Our target was an ABM domain-containing protein from Paenibacillus. The site lay across its beta strands, where methionines, branched hydrophobic side chains and a phenylalanine sat alongside acidic residues, and it extended into the adjoining loops.

The target sequence: MFVKMYIYHVNLTRIAEYEKIMERADKLYKRYVNYELFYMESEEDPGKFIEVQTYASEELYEIGHKLINKDPEFMDLYQSFEAVLAPHNKEIHEETLRDH

The starting design, an 82-residue minibinder: DSRRELIRYAARQIRELAREAREEAGDDDETREEIEQLADQYLSLIARVLRYVGDPRTKRQAVRQILKIFPRALEAALEAAR

Predicted starting complex, target first:
Amino acid sequence: MFVKMYIYHVNLTRIAEYEKIMERADKLYKRYVNYELFYMESEEDPGKFIEVQTYASEELYEIGHKLINKDPEFMDLYQSFEAVLAPHNKEIHEETLRDH
Amino acid sequence: DSRRELIRYAARQIRELAREAREEAGDDDETREEIEQLADQYLSLIARVLRYVGDPRTKRQAVRQILKIFPRALEAALEAAR
């Protein structure tokens, strides 16, 4: 299993828009790769989201993302995602979990 | 305390599902090993995600979501063996 985990803050006034972007992104990713996506908002830090993506292998992740990155819709989704991040904290923390 | 209980609950569910999948794999040693590795990976995933989630309700949501996807990973491993 290969796992990507992202932690970031969404603008509190744009959470509904963020959720639509995530739905669109999930549909795009599933066109190219078999993966699972879930995300959740922290209750103690409103607007903080933890996003988790699981892939069967790192190779499937790499092959899938090469194709995703070439899809014109991906750039539009990425720009939309950046636009809904909290205006004073646009940092995205990334963690990768690999097999031993 | 409640975090430990949640991890204990999740671990029981993961191990039970893995045991059932290993029984279904029968004497296919490669598939049984893959199932055991998946169980260890998903337990590690639970522990890692719960570090980034501070409140009990969101912790329970994280565990619920992971327990929803784990059976799909088990099914994929069993299907690949056929």
């Amino acid at each position: 299993m290969f796992v990507k985990m992202y932690i970031y803050h969404v603008n509190l006034t744009r959470i509904a828009e963020y959720e639509k972007i995530m739905e669109r992104a999930d549909k795009l990713y599933k066109r190219y790769v078999n993966y699972e996506l879930f995300y959740m908002e922290s209750e103690e830090d409103p607007g903080k989201f933890i996003e988790v993506q699981t892939y069967a292998s790192e190779e499937l992740y790499e092959i899938g993302h090469k194709l995703i990155n070439k899809d014109p819709e991906f750039m539009d989704l990425y720009q939309s995602f950046e636009a809904v991040l909290a205006p004073h904290n646009k940092e995205i923390h990334e963690e990768t979990l690999r097999d031993h | 305390d409640s975090r430990r209980e949640l991890i204990r609950y999740a671990a029981r569910q993961i191990r039970e599902l893995a045991r059932e999948a290993r029984e279904e794999a029968g004497d296919d040693d490669e598939t049984r090993e893959e199932i055991e590795q998946l169980a260890d990976q998903y337990l590690s995933l639970i522990a890692r995600v719960l570090r980034y989630v501070g409140d009990p309700r969101t912790k329970r949501q994280a565990v619920r979501q992971i327990l929803k996807i784990f059976p799909r990973a088990l099914e994929a491993a069993l299907e690949a063996a056929r």

The binder met this surface with its second helix, its third helix and the loop between them. Every structure and binding outcome here was computed, and none came from an experiment. Each design was made from the best one so far, which I'll call the baseline.

We began with Y52G. The binder's Tyr52, on helix 2, lay against the target's Met5, Ile7 and Glu95 and hydrogen-bonded to that glutamate. Predicted affinity was far lower, and the binder could not be placed reliably. Glycine probably left that patch uncovered, and may also have loosened the helix.

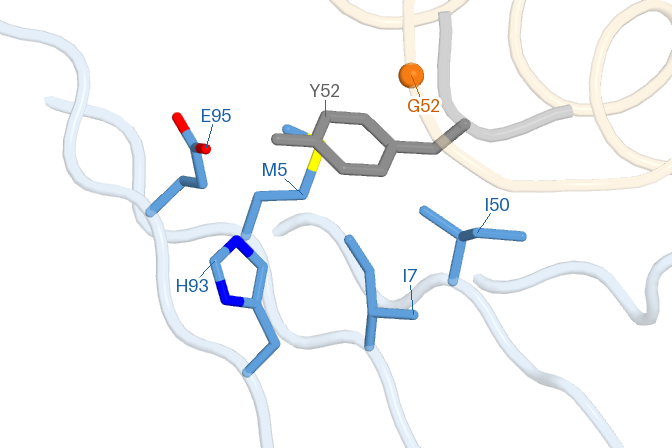
Y52G laid onto the earlier pose, with the old side chain in gray, the new residue in orange and target Met5, Ile7 and Glu95 in blue. Only one of the repeated predictions is pictured each time, with dashes for its possible hydrogen bonds; the text counts only contacts that most of the models share.

R48A/I69R changed both helices. The binder's Arg48 had rested on target Met5 and Leu97 and formed a salt bridge with Glu95, while its Ile69 touched target Glu36 and Phe38. This design was predicted to bind much more weakly, with no dependable complex to inspect. Losing the salt bridge or putting a charge beside the phenylalanine could each have been responsible.

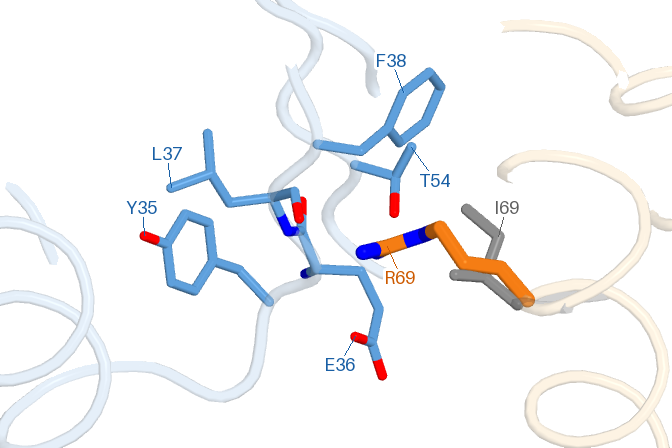
I69R laid onto the earlier pose, near target Glu36, Phe38 and Thr54.

R48K/I69T replaced the same two residues, keeping the positive charge at one and the branched shape at the other. Predicted affinity again fell far below the baseline, and the pose was uncertain. Lysine lacks arginine's broad hydrogen-bonding tip, and threonine is smaller and more polar than isoleucine, but we couldn't separate their effects.

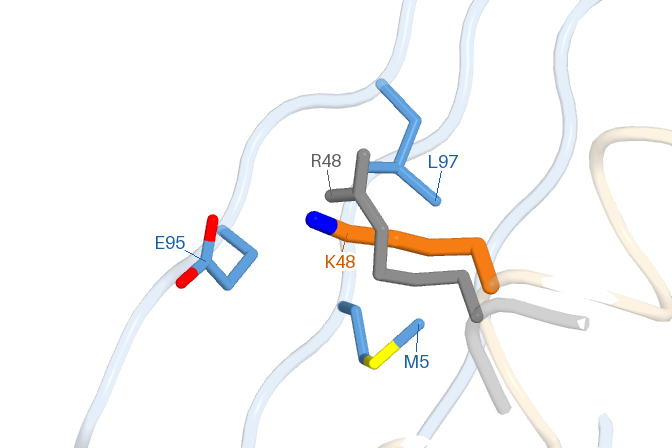
R48K beside target Met5, Glu95 and Leu97.

Next came Q37R, at a helix 2 glutamine with no consistent target contact. Predicted binding was essentially unchanged, and the swap was not kept. The arginine found no steady partner either, which probably explained the indifference, although the binder's Leu45 picked up a contact with target Val3.

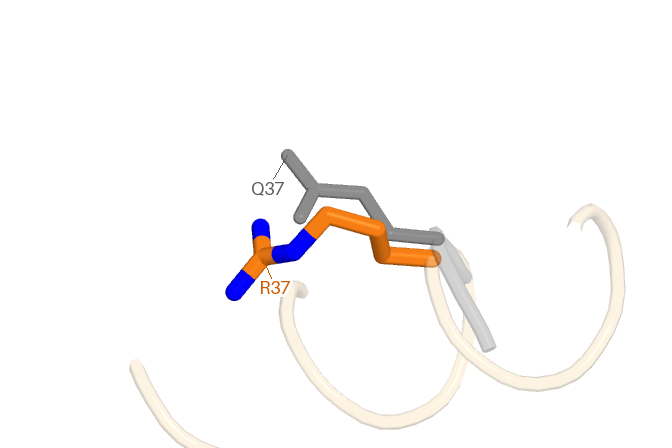
Q37R, with no target residue near enough to draw.

T58N altered a helix 3 threonine that leaned on target Met40 and hydrogen-bonded to the backbone of Glu41. The result was a far lower predicted affinity, without a trustworthy pose. Asparagine can also form hydrogen bonds, so perhaps its longer amide fitted poorly where a hydroxyl had approached the target backbone.

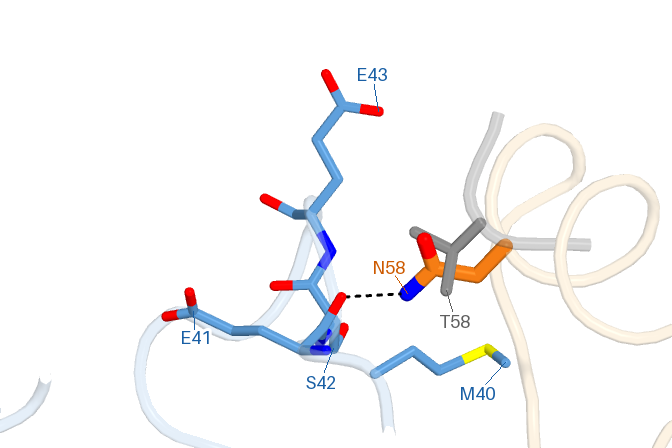
T58N beside target Met40, Glu41, Ser42 and Glu43.

Q61W put a tryptophan on helix 3, where Gln61 had only grazed the target's Tyr39 and Met40. It was predicted to bind more weakly. Yet the new ring lay against target Phe38, Tyr39 and Met40, so the contacts alone didn't explain the loss.

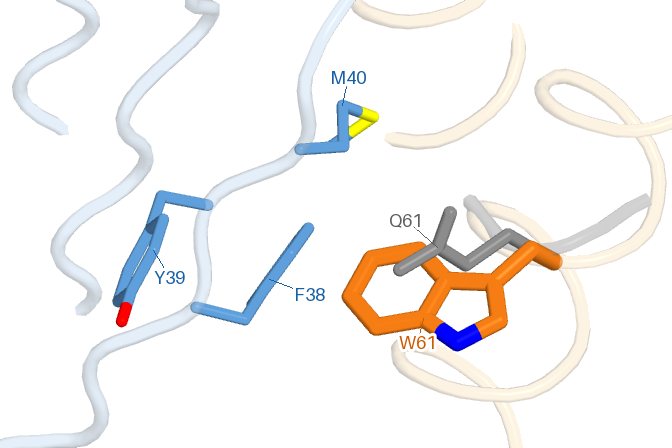
Q61W beside target Phe38, Tyr39 and Met40.

One turn along, Q65D replaced a glutamine that rested on target Phe38. Predicted affinity dropped sharply, and no convincing arrangement emerged. Aspartate is shorter and charged, and it likely made a poor cover for an aromatic ring.

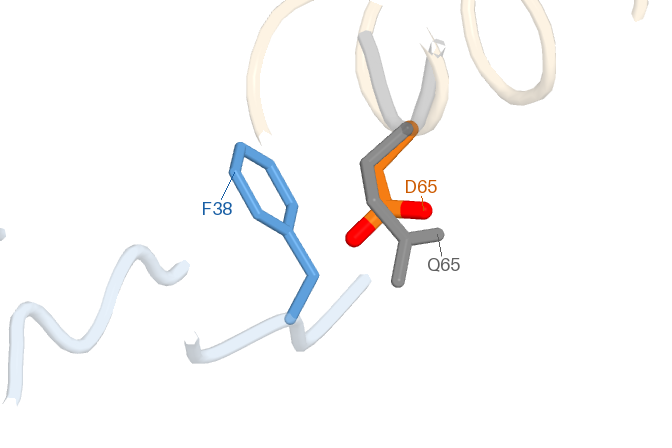
Q65D laid onto the earlier pose, beside target Phe38.

Back on helix 2, R48Q/V49E changed the arginine paired with target Glu95, along with a valine that only brushed target Met5, Met40 and Val52. The pair was predicted to bind far more weakly, leaving the pose unresolved. It removed a positive charge and added a negative one facing hydrophobic residues, and either might have been costly.

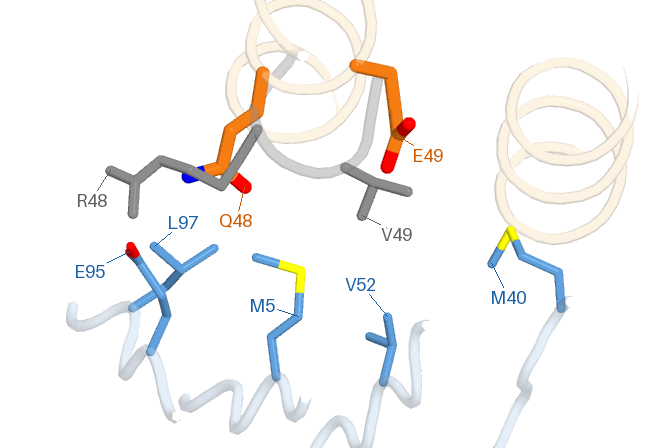
R48Q/V49E laid onto the earlier pose, near target Met5, Met40, Val52, Glu95 and Leu97.

I66H exchanged another helix 3 neighbor of target Phe38. Here predicted affinity was much lower, and the new contacts couldn't be read with confidence. A polar ring was presumably a poor substitute for isoleucine's hydrocarbon surface.

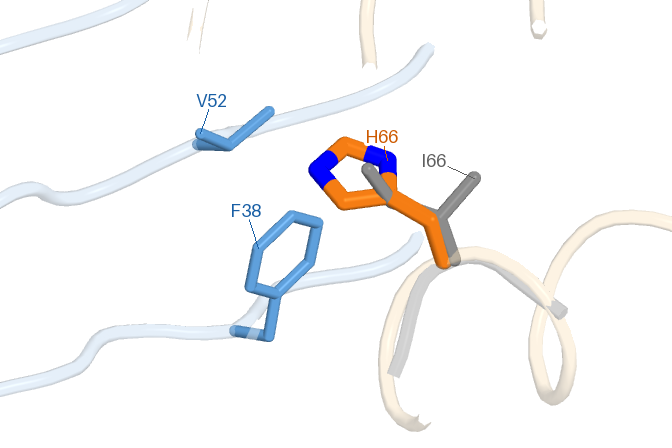
I66H beside target Phe38 and Val52.

Then came Q41T. On helix 2, Gln41 touched the target's Met1 and hydrogen-bonded to its backbone and to Asp99. Predicted affinity stayed about level, so the starting design remained the baseline. Threonine kept the Met1 contact but neither hydrogen bond, suggesting that those bonds contributed little.

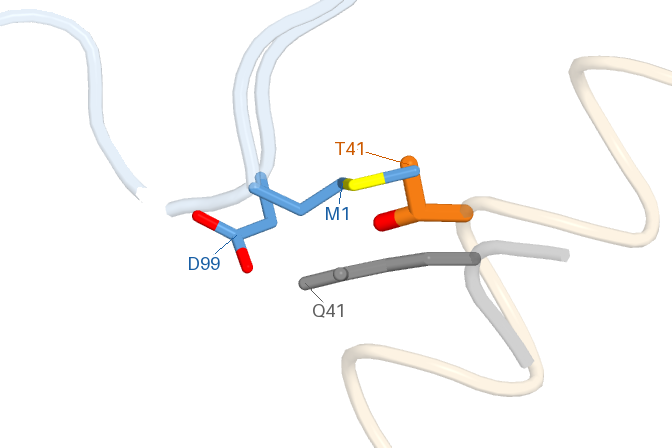
Q41T beside target Met1 and Asp99.

Y52H returned to the binder tyrosine that covered target Met5 and Ile7 and bonded to Glu95. This design was predicted to bind more tightly and became the baseline. Histidine preserved those contacts, and a backbone hydrogen bond to the target's Lys48 appeared. Elsewhere, binder Gln41 settled against target Asp99, and binder Leu45 against target Val3. The smaller ring may have let the helix seat better while still supplying the contacts glycine could not.

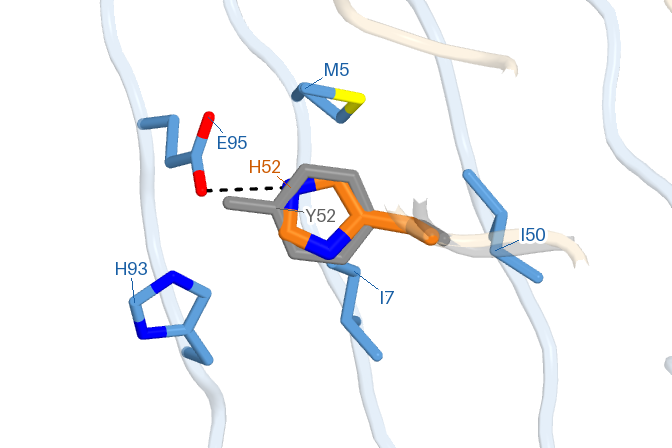
Y52H among target Met5, Ile7, Ile50, His93 and Glu95.

On that baseline, Y42H/T58S changed a tyrosine touching target Met1 and the threonine touching target Met40. Predicted affinity was higher, and both swaps were carried forward. The binder's His42 still met Met1, its Ser58 traded the Met40 contact for a hydrogen bond to the backbone of target Glu43, and its Leu45 reached target Val52. A compact hydroxyl may have suited position 58 where asparagine had not, though neither swap was tested alone.

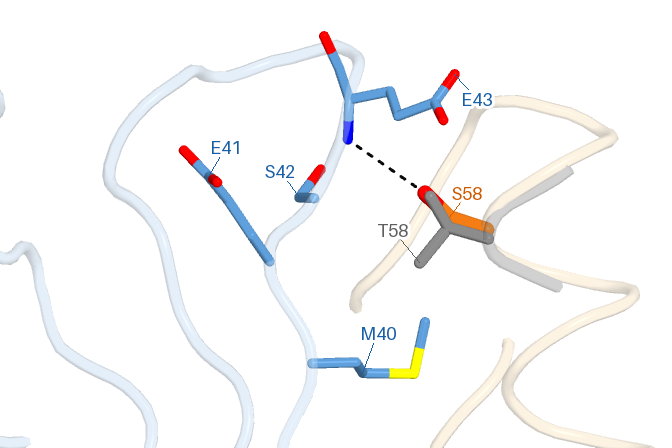
T58S beside target Met40, Glu41, Ser42 and Glu43.

V49W/H52Y enlarged a valine that skimmed target Met5, Ile50 and Val52, and restored tyrosine where histidine engaged target Met5, Ile7, Lys48 and Glu95. The design was predicted to bind much more weakly and had no reliable placement. Tyrosine had already looked less favorable but had supported a defined complex, so crowding by tryptophan plausibly added to the loss.

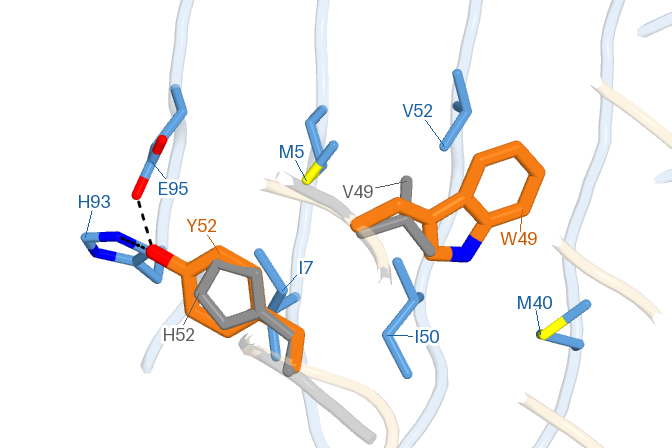
V49W/H52Y among target Met5, Ile7, Met40, Ile50, Val52 and Glu95.

L45A shortened the helix 2 leucine that now rested on target Val52. Predicted affinity fell steeply, and the binding arrangement became uncertain. Alanine probably left a gap over the strands, or took away support within the binder itself.

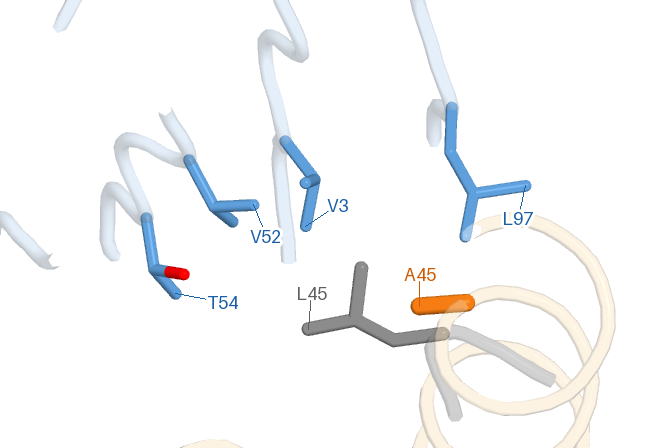
L45A near target Val3, Val52, Thr54 and Leu97.

D55S/Q61E involved the loop and helix 3. The binder's Asp55 lay against target Glu43 and Glu44, bonding to their backbones with its charge close to theirs, while its Gln61 touched target Met40. This combination was predicted to bind more tightly, and it took over as the baseline. Ser55 hydrogen-bonded to Glu43 and had a backbone hydrogen bond with Glu44, and Glu61 stayed against Met40. Relief of charge repulsion in the loop seemed a likely reason, but the credit belonged to the pair.

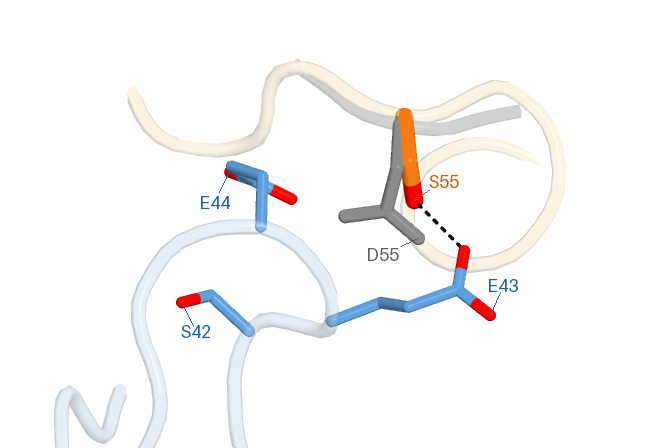
D55S beside target Ser42, Glu43 and Glu44.

R57K replaced a helix 3 arginine that lay against target Glu43 and formed a salt bridge with it. Predicted affinity hardly moved, and the baseline kept its arginine. Lysine maintained contact without the salt bridge, which suggested that this pairing was dispensable.

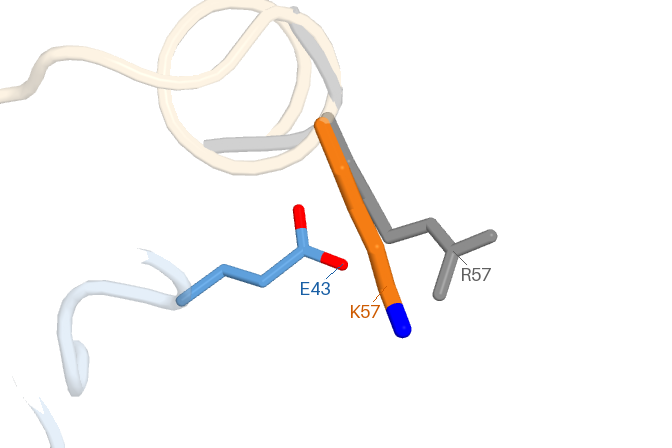
R57K beside target Glu43.

The best design overall therefore carried Y42H/Y52H/D55S/T58S/Q61E. It was predicted to bind far more tightly than the start, with a confidently modelled interface.

Its sequence: DSRRELIRYAARQIRELAREAREEAGDDDETREEIEQLADQHLSLIARVLRHVGSPRSKREAVRQILKIFPRALEAALEAAR

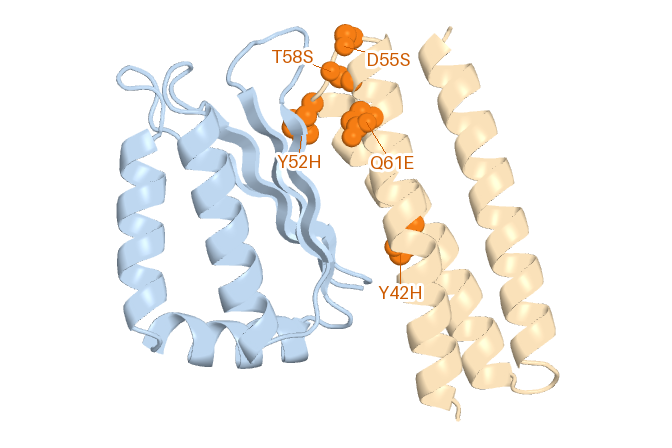
The whole final complex, with the target in pale blue, the binder in pale orange and the side chains changed from the start as orange spheres.

So what did this target want? Along binder helix 2, the predictions favored leucine at 45 against target Val52, and histidine at 52 to cover target Met5 and Ile7 while bonding to Glu95. They also favored keeping arginine at 48, paired with that glutamate, and a modest hydrophobic residue at 49, although both were changed only in double swaps. On helix 3, they favored uncharged packing around target Phe38, from the binder's Gln65, Ile66 and, less certainly, Ile69.

Facing the target's acidic Glu43 and Glu44 loop, the preferred designs had small hydroxyl side chains at binder positions 55 and 58, which arrived together with Glu61 and His42, respectively. Binder positions 37, 41 and 57 tolerated the swaps tried. The predictions argued against stripping the side chain at 45 or 52, placing asparagine at 58, aspartate at 65 or histidine at 66, and adding tryptophan at 61 or, probably, 49. Overall, they favored closely fitted packing across the strands and small, neutral hydrogen-bonding groups beside the acidic loop.